Client: Which surface of the target does this nanobody cover? The target is the cytotoxic translational repressor of a toxin-antitoxin stability system from the Terrabacteria group.

Target sequence: MPTFETHPRFERDVAKLTQEQYTQWKRALKVFIEAVNTRQFPPHLRVKRVRSVQGVWEMSWAEDGRATFEYGDERRQGETHVYWRRVGTHDIFRNP

Starting nanobody: EVQLVESGGGLVKPGGSLRLSCAASGFTLYSKNTAWFRQAPGKEREFVSAISIFDSTYYADSVKGRFTISRDNAKNSLYLQMNSLRAEDTAVYYCAARRSSDIYITTPEYYKYWGQGTLVTVSS

Predicted complex (target, then binder):
Amino acid sequence: MPTFETHPRFERDVAKLTQEQYTQWKRALKVFIEAVNTRQFPPHLRVKRVRSVQGVWEMSWAEDGRATFEYGDERRQGETHVYWRRVGTHDIFRNP
Amino acid sequence: EVQLVESGGGLVKPGGSLRLSCAASGFTLYSKNTAWFRQAPGKEREFVSAISIFDSTYYADSVKGRFTISRDNAKNSLYLQMNSLRAEDTAVYYCAARRSSDIYITTPEYYKYWGQGTLVTVSS
Repeated sequence: MPTFETHPRFERDVAKLTQEQYTQWKRALKVFIEAVNTRQFPPHLRVKRVRSVQGVWEMSWAEDGRATFEYGDERRQGETHVYWRRVGTHDIFRNP
Repeated sequence: EVQLVESGGGLVKPGGSLRLSCAASGFTLYSKNTAWFRQAPGKEREFVSAISIFDSTYYADSVKGRFTISRDNAKNSLYLQMNSLRAEDTAVYYCAARRSSDIYITTPEYYKYWGQGTLVTVSS
């Protein structure tokens, strides 16, 4: 299973989600977790690079729901490590 | 002001059950990793259970299968359901919160916010 860390801004972003948004994000995160070790993501997650910032990736968790992350050095052998940066609406791309 | 307040401790016979509650104020509980620790007299504080910002749950081996951690985001509260209690479960139980990291979720030195504790006594 992957290991996760967060930037401090991610925690503030999570705190701003409504209960419905949090539920939607958690549903998408479950799918992300199942796919991240092979990086064979289902198309609906729309996982792709954020071109404006080297090393940063995005995913979708709702119609207007986005999250950004980086891959990091493995903390456990064979398990992908993910640094979560932002979660919210598409507005997060002003500072992904 | 960040505050964690535990409740639900008490005296219970071996084999009994208790449900601990931890009410959070001053922050959104589901935006932090949250955990239960306990400290018996003369012993170091030890990890009991945690739930991460990503809803992953963790249990000390000594409580696995008997205790269940949960979180109610609408009530901003953390819970510990304790079943099949034993004398060795006697301790002051603490609610704690920290920044998210799966790597250090069992390590008390990385928890910034702590409650005052609630006493659980398991005795005949």

Consultant: It covers the target's N-terminal strand around Phe4 and the helical surface bearing Glu11, Val14, Tyr22 and Lys26. Numbering is sequential along each chain, with no antibody scheme. Every structure and binding outcome here is computed rather than measured.

Client: What do Y30D and S31D do in CDR1?

Consultant: Tyr30 touches the target's Val14, Tyr22 and Leu17 backbone, and Ser31 its Val14 and Ala15. The pair is expected to reduce affinity. No reliable pose emerges; two carboxylates may sit poorly near the target's Val14 and Glu11.

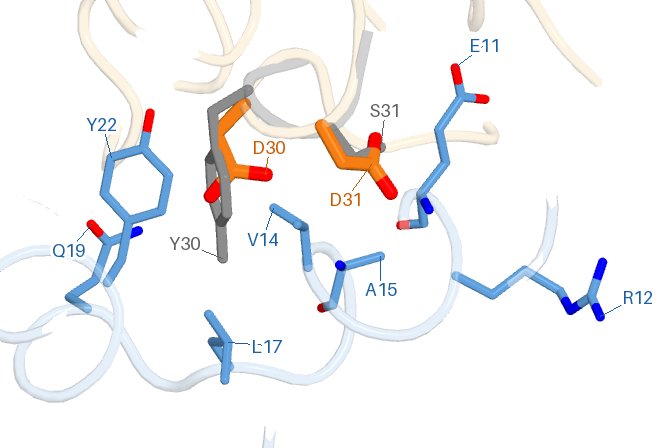
Y30D and S31D laid onto the parent pose near target Val14 and Tyr22, with old side chains gray, new ones orange and target residues blue. The close-ups each come from a single predicted structure, whose polar contacts are dashed; the text goes by what most predictions agree on, which may be fewer bonds.

Client: What about F54L, D102N and Y104V?

Consultant: In CDR2, Phe54 meets a hydrophobic target patch including Phe4, Trp25 and Leu29. In CDR3, Asp102 hydrogen-bonds to the target's Phe4 backbone, while Tyr104 has no lasting contact. This mutant is predicted to boost binding and becomes the parent sequence. Leu54 retains target Phe4 and Leu29, while Asn102 adds a bond to the target's Pro2 backbone. An amide can donate hydrogen bonds, which may suit that strand edge, but no mutation is isolated.

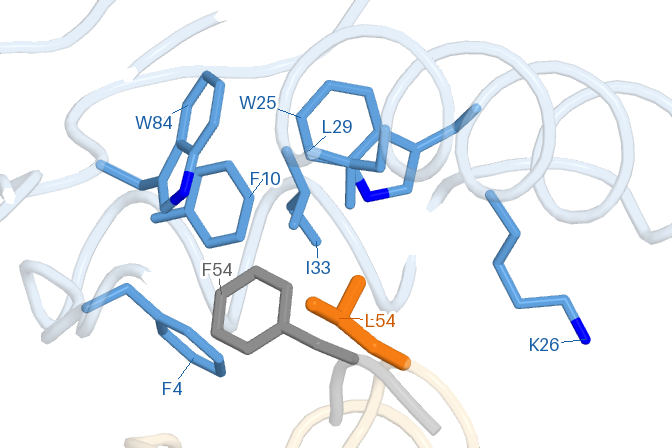
F54L beside target Phe4, Trp25 and Leu29.

Client: And Y30R with Y110E?

Consultant: Tyr30 rests on the target's Val14 and Tyr22; Tyr110, in CDR3, has no steady partner. Together the mutations are predicted to diminish binding. Arg30 bonds to the target backbone at Val14 and Leu17, but binder Ser101 and Ile103 lose their packing against target Glu5, which may outweigh that gain.

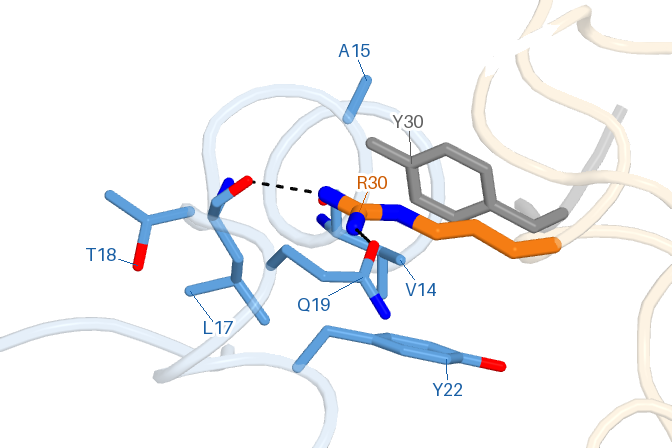
Y30R near target Val14, Leu17 and Tyr22.

Client: How do Y30D and S31I fare?

Consultant: Tyr30 and Ser31 share the target's Val14, and also touch its Tyr22 and Glu11, respectively. Expected affinity falls sharply, with no dependable pose. Both Asp30 mutants fare poorly, suggesting that a short acid cannot replace the ring's packing.

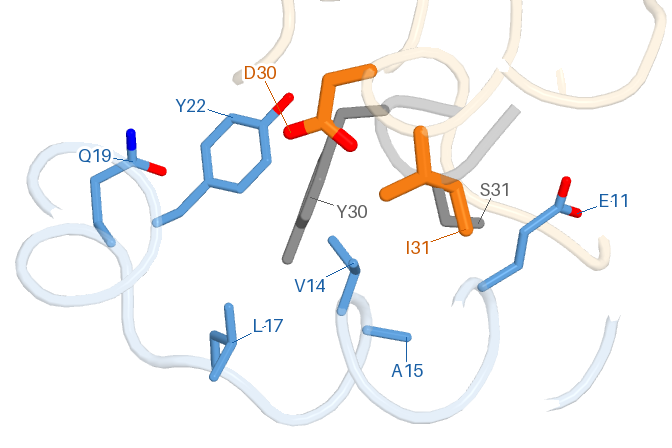
Y30D and S31I near target Glu11, Val14 and Tyr22.

Client: Suppose Y30R comes with S52D?

Consultant: Tyr30 still lies against target Val14 and Tyr22, and CDR2's Ser52 makes no persistent contact. The combination is expected to enhance affinity, and both mutations carry forward. Arg30 keeps the target's Tyr22 and hydrogen-bonds to its Gln19 and its Val14 and Leu17 backbone. Asp52 only grazes target Phe4. Y30R also appeared in a losing mutant, so its companion seems to matter, though the contacts hardly explain how.

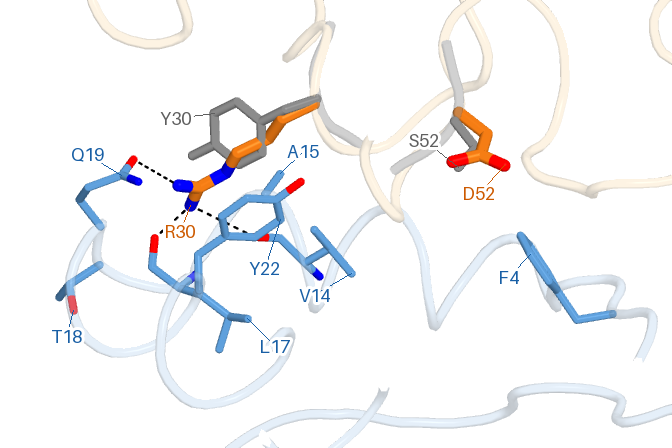
Y30R and S52D with target Phe4, Val14, Gln19 and Tyr22.

Client: What happens with I103F and I105L in CDR3?

Consultant: Ile103 touches the target's Thr3, Glu5 and Arg75; Ile105 has no stable contact. These are predicted to diminish binding. Phe103 keeps those partners and adds target His81, while binder Ser101 loses target Glu5. Perhaps the ring fits this polar spot awkwardly.

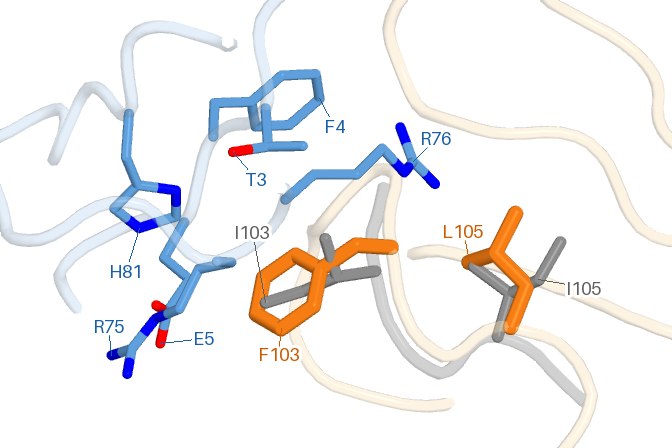
I103F and I105L near target Thr3, Glu5, Arg75 and His81.

Client: And S31R, D55E and S101F together?

Consultant: Ser31 touches the target's Glu11 and Val14, Asp55 forms a salt bridge with its Lys26, and Ser101 bonds to its Phe4 backbone. The trio is expected to reduce affinity greatly. No trustworthy pose results, so crowding where two small serines sat is only a guess.

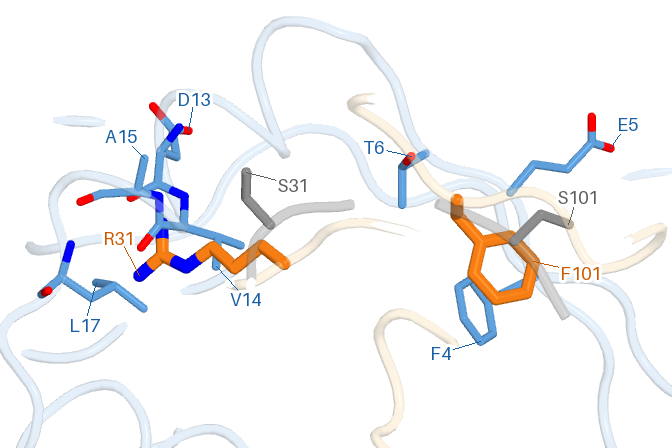
S31R and S101F laid onto the parent pose near target Phe4, Glu5 and Val14.

Client: What of R30L, I53W and N102I?

Consultant: Arg30 and Asn102 both hydrogen-bond to target backbone, and Ile53 lies against the target's Phe4 and Phe10. Predicted binding is severely diminished, and the placement is uncertain. Leucine and isoleucine cannot supply those side-chain bonds, and tryptophan may be too large.

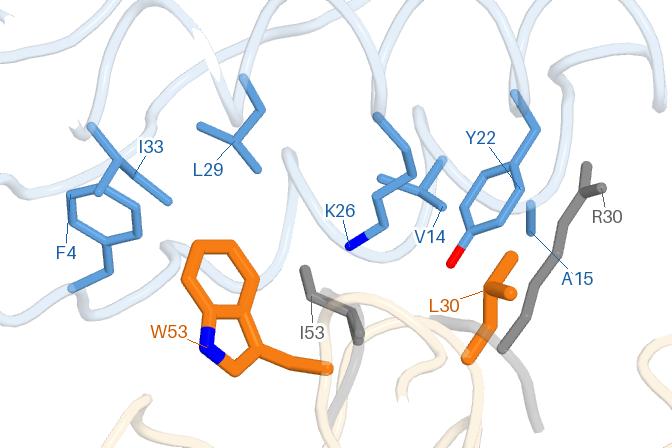
I53W and R30L near target Phe4, Val14 and Tyr22.

Client: How about R99P with S100F?

Consultant: These CDR3 residues both contact the target's Glu11, and Ser100 pairs backbones with its Thr6. The mutant is expected to reduce affinity. Phe100 leans on target Phe4 and Thr6, but the Thr6 hydrogen bonds vanish, as does binder Asn102's backbone pairing. Pro99 merely brushes target Glu11. The added packing probably fails to repay the disturbed strand contacts.

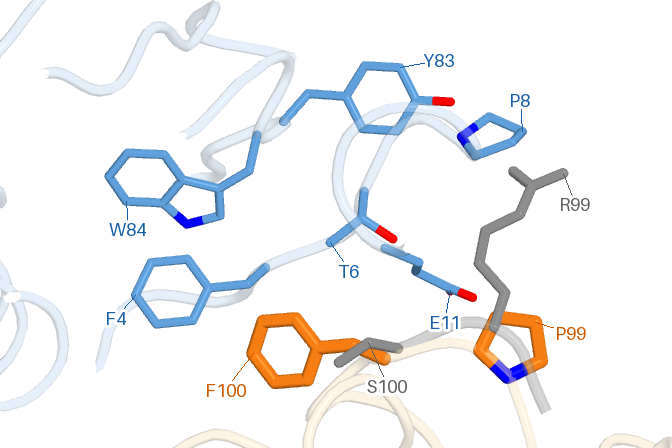
S100F and R99P beside target Phe4, Thr6 and Glu11.

Client: What do I53L, D55G and Y110D give?

Consultant: Ile53 contacts the target's Phe4, Phe10 and Tyr22, Asp55 pairs with its Lys26, and Tyr110 has no regular partner. The prediction is diminished binding. Leu53 retains only target Phe4, and Gly55 gives up the salt bridge; either loss could be responsible.

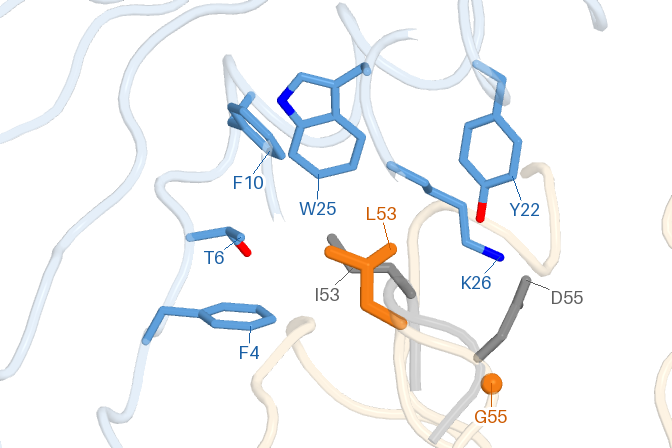
I53L and D55G near target Phe4, Phe10 and Lys26.

Client: And S31T, R98Q and I103F?

Consultant: Ser31 sits against the target's Glu11 and Val14, and Ile103 against its Thr3, Glu5 and Arg75. Arg98 in CDR3 makes no steady contact. This set is predicted to boost binding and becomes the parent sequence. The pose shifts: binder Thr31 and Thr28 hydrogen-bond to target Glu11, and Phe103 lies on target Met1 and Ile33. That greasier setting may suit the ring better than its site in the earlier I103F mutant, although the mutations share the credit.

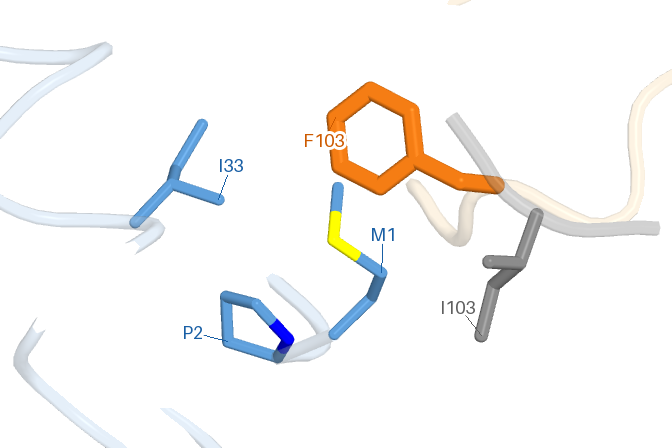
I103F near target Met1 and Ile33, with the old binder laid onto the new pose.

Client: What follows from T31S, L54V and Y110N?

Consultant: Thr31 engages the target's Glu11 and Val14, Leu54 now touches its Leu29, Lys30 and Ile33, and Tyr110 bonds to its Arg76. A large reduction in affinity is expected, with no convincing pose. All three side chains shrink and may no longer fill their sites.

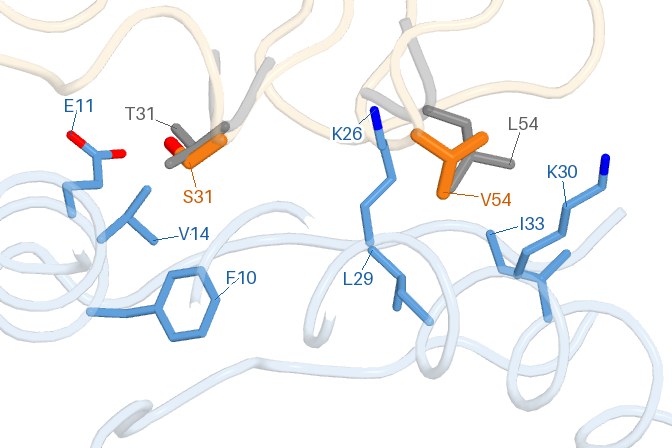
L54V and T31S near target Glu11, Val14, Leu29 and Ile33.

Client: What about R30W and F103A?

Consultant: Arg30 bonds to the target's Val14 backbone, and Phe103 covers its Met1 and Ile33. These mutations are predicted to diminish binding strongly. Trp30 preserves packing with target Val14 and Tyr22 but lacks the hydrogen bond, and Ala103 reaches only target Met1. Both losses plausibly contribute.

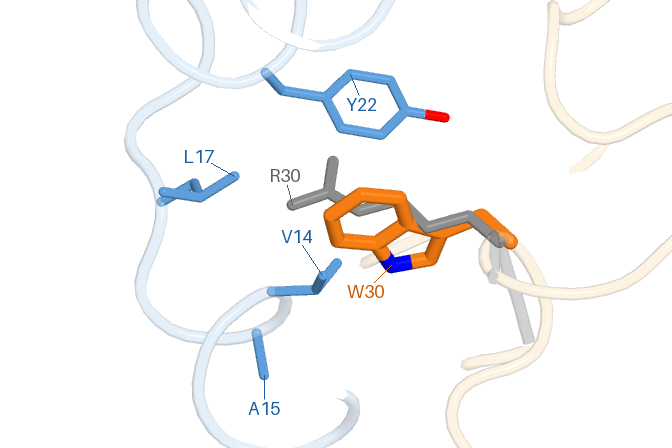
R30W beside target Val14 and Tyr22.

Client: And T31S with L54F?

Consultant: Thr31 holds target Glu11 and Val14, while Leu54 lies along target Leu29, Lys30 and Ile33. Restoring both starting residues is expected to reduce affinity steeply. No clear pose forms; what the original arrangement tolerated may not suit the shifted one.

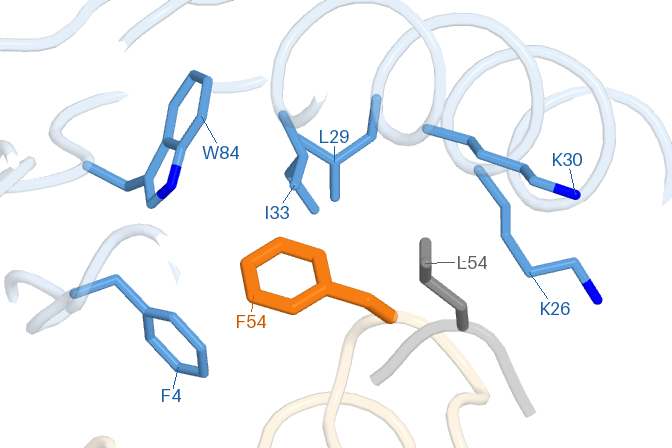
L54F near target Leu29, Lys30 and Ile33.

Client: What if L54F accompanies R99P?

Consultant: Leu54 has those same helix contacts, and Arg99 now forms a salt bridge with target Glu5. Predicted binding drops heavily, again without a settled pose. Proline removes the charge and constrains the loop, while phenylalanine may crowd the helix.

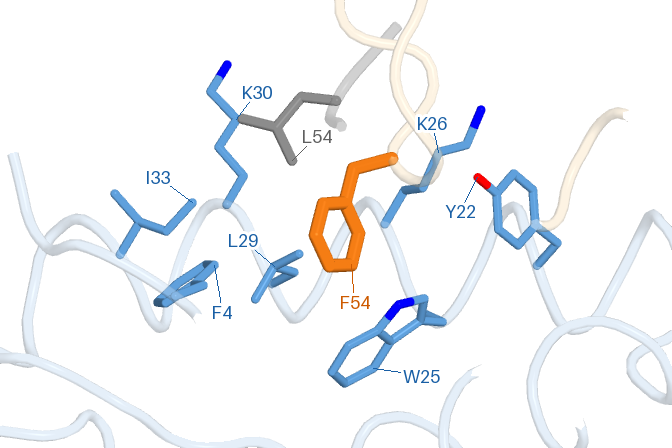
L54F among target Lys26, Leu29 and Ile33.

Client: How do N33S and Y110E fare?

Consultant: Asn33 in CDR1 has no sustained contact, and Tyr110 hydrogen-bonds to target Arg76. The pair is expected to enhance affinity and joins the parent sequence. Glu110 forms a salt bridge with that arginine, the likeliest explanation, although Ser33 could help indirectly. In the earlier Y110E mutant the glutamate had no partner, so its value seems to depend on the pose.

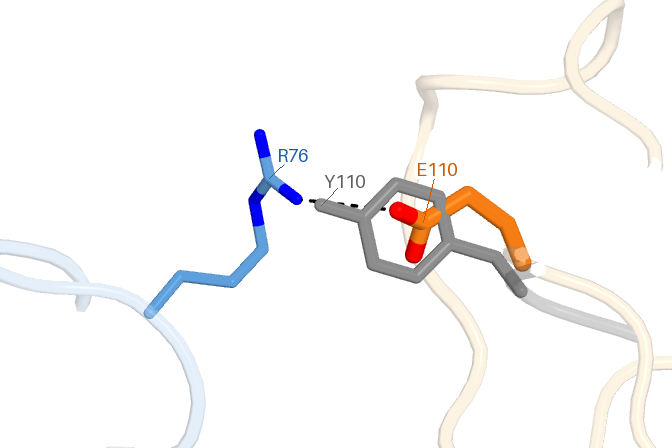
Y110E beside target Arg76.

Client: And T31S with F103P?

Consultant: Thr31 touches the target's Phe10 and Val14 and bonds to its Glu11; Phe103 rests on its Met1 and Ile33. This mutant is predicted to diminish binding greatly. Ser31 keeps only target Val14, binder Thr28 releases target Glu11, and Pro103 trades target Ile33 for Thr3 and Arg76. Every T31S mutant fares badly, hinting that threonine's methyl matters, but that mutation never appears alone.

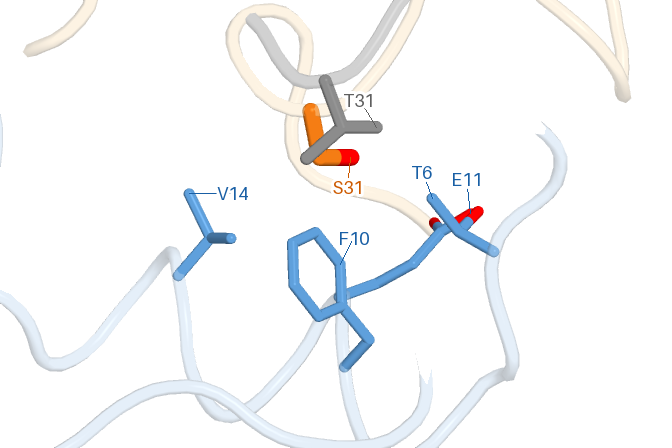
T31S near target Phe10, Glu11 and Val14.

Client: Which design is best overall?

Consultant: The one carrying Y30R, S31T, N33S, S52D, F54L, R98Q, D102N, I103F, Y104V and Y110E. Together they are expected to enhance affinity greatly over the start, and the modelled interface is confident.

Final nanobody: EVQLVESGGGLVKPGGSLRLSCAASGFTLRTKSTAWFRQAPGKEREFVSAIDILDSTYYADSVKGRFTISRDNAKNSLYLQMNSLRAEDTAVYYCAAQRSSNFVITTPEEYKYWGQGTLVTVSS

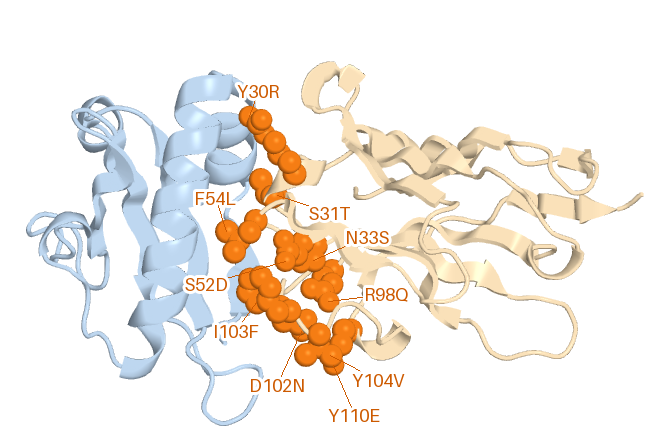
The final complex, with the target pale blue, the binder pale orange and side chains differing from the start as orange spheres.

Client: So what does this target want from a binder?

Consultant: In CDR1, the predictions favor a long hydrogen-bond donor, Arg30, at the target's Val14 backbone, with Thr28, Thr31 and Lys32 gathered around its Glu11. They favor aliphatic Ile53 and Leu54 against the target's Phe4 and Leu29, and aromatic Phe103 over its Met1 and Ile33. Small Ser100 and Ser101 let CDR3 lie along the target strand. Complementary charges complete the interface: binder Asp55, Arg99 and Glu110 meet target Lys26, Glu5 and Arg76, respectively.

Because the mutations come in groups, individual preferences remain inferences. The predictions disfavor aspartate or large hydrophobic replacements at binder position 30, and proline or bulky rings at 99 to 101. In the shifted pose, they also argue against trimming Thr31 or Phe103, or resizing Leu54.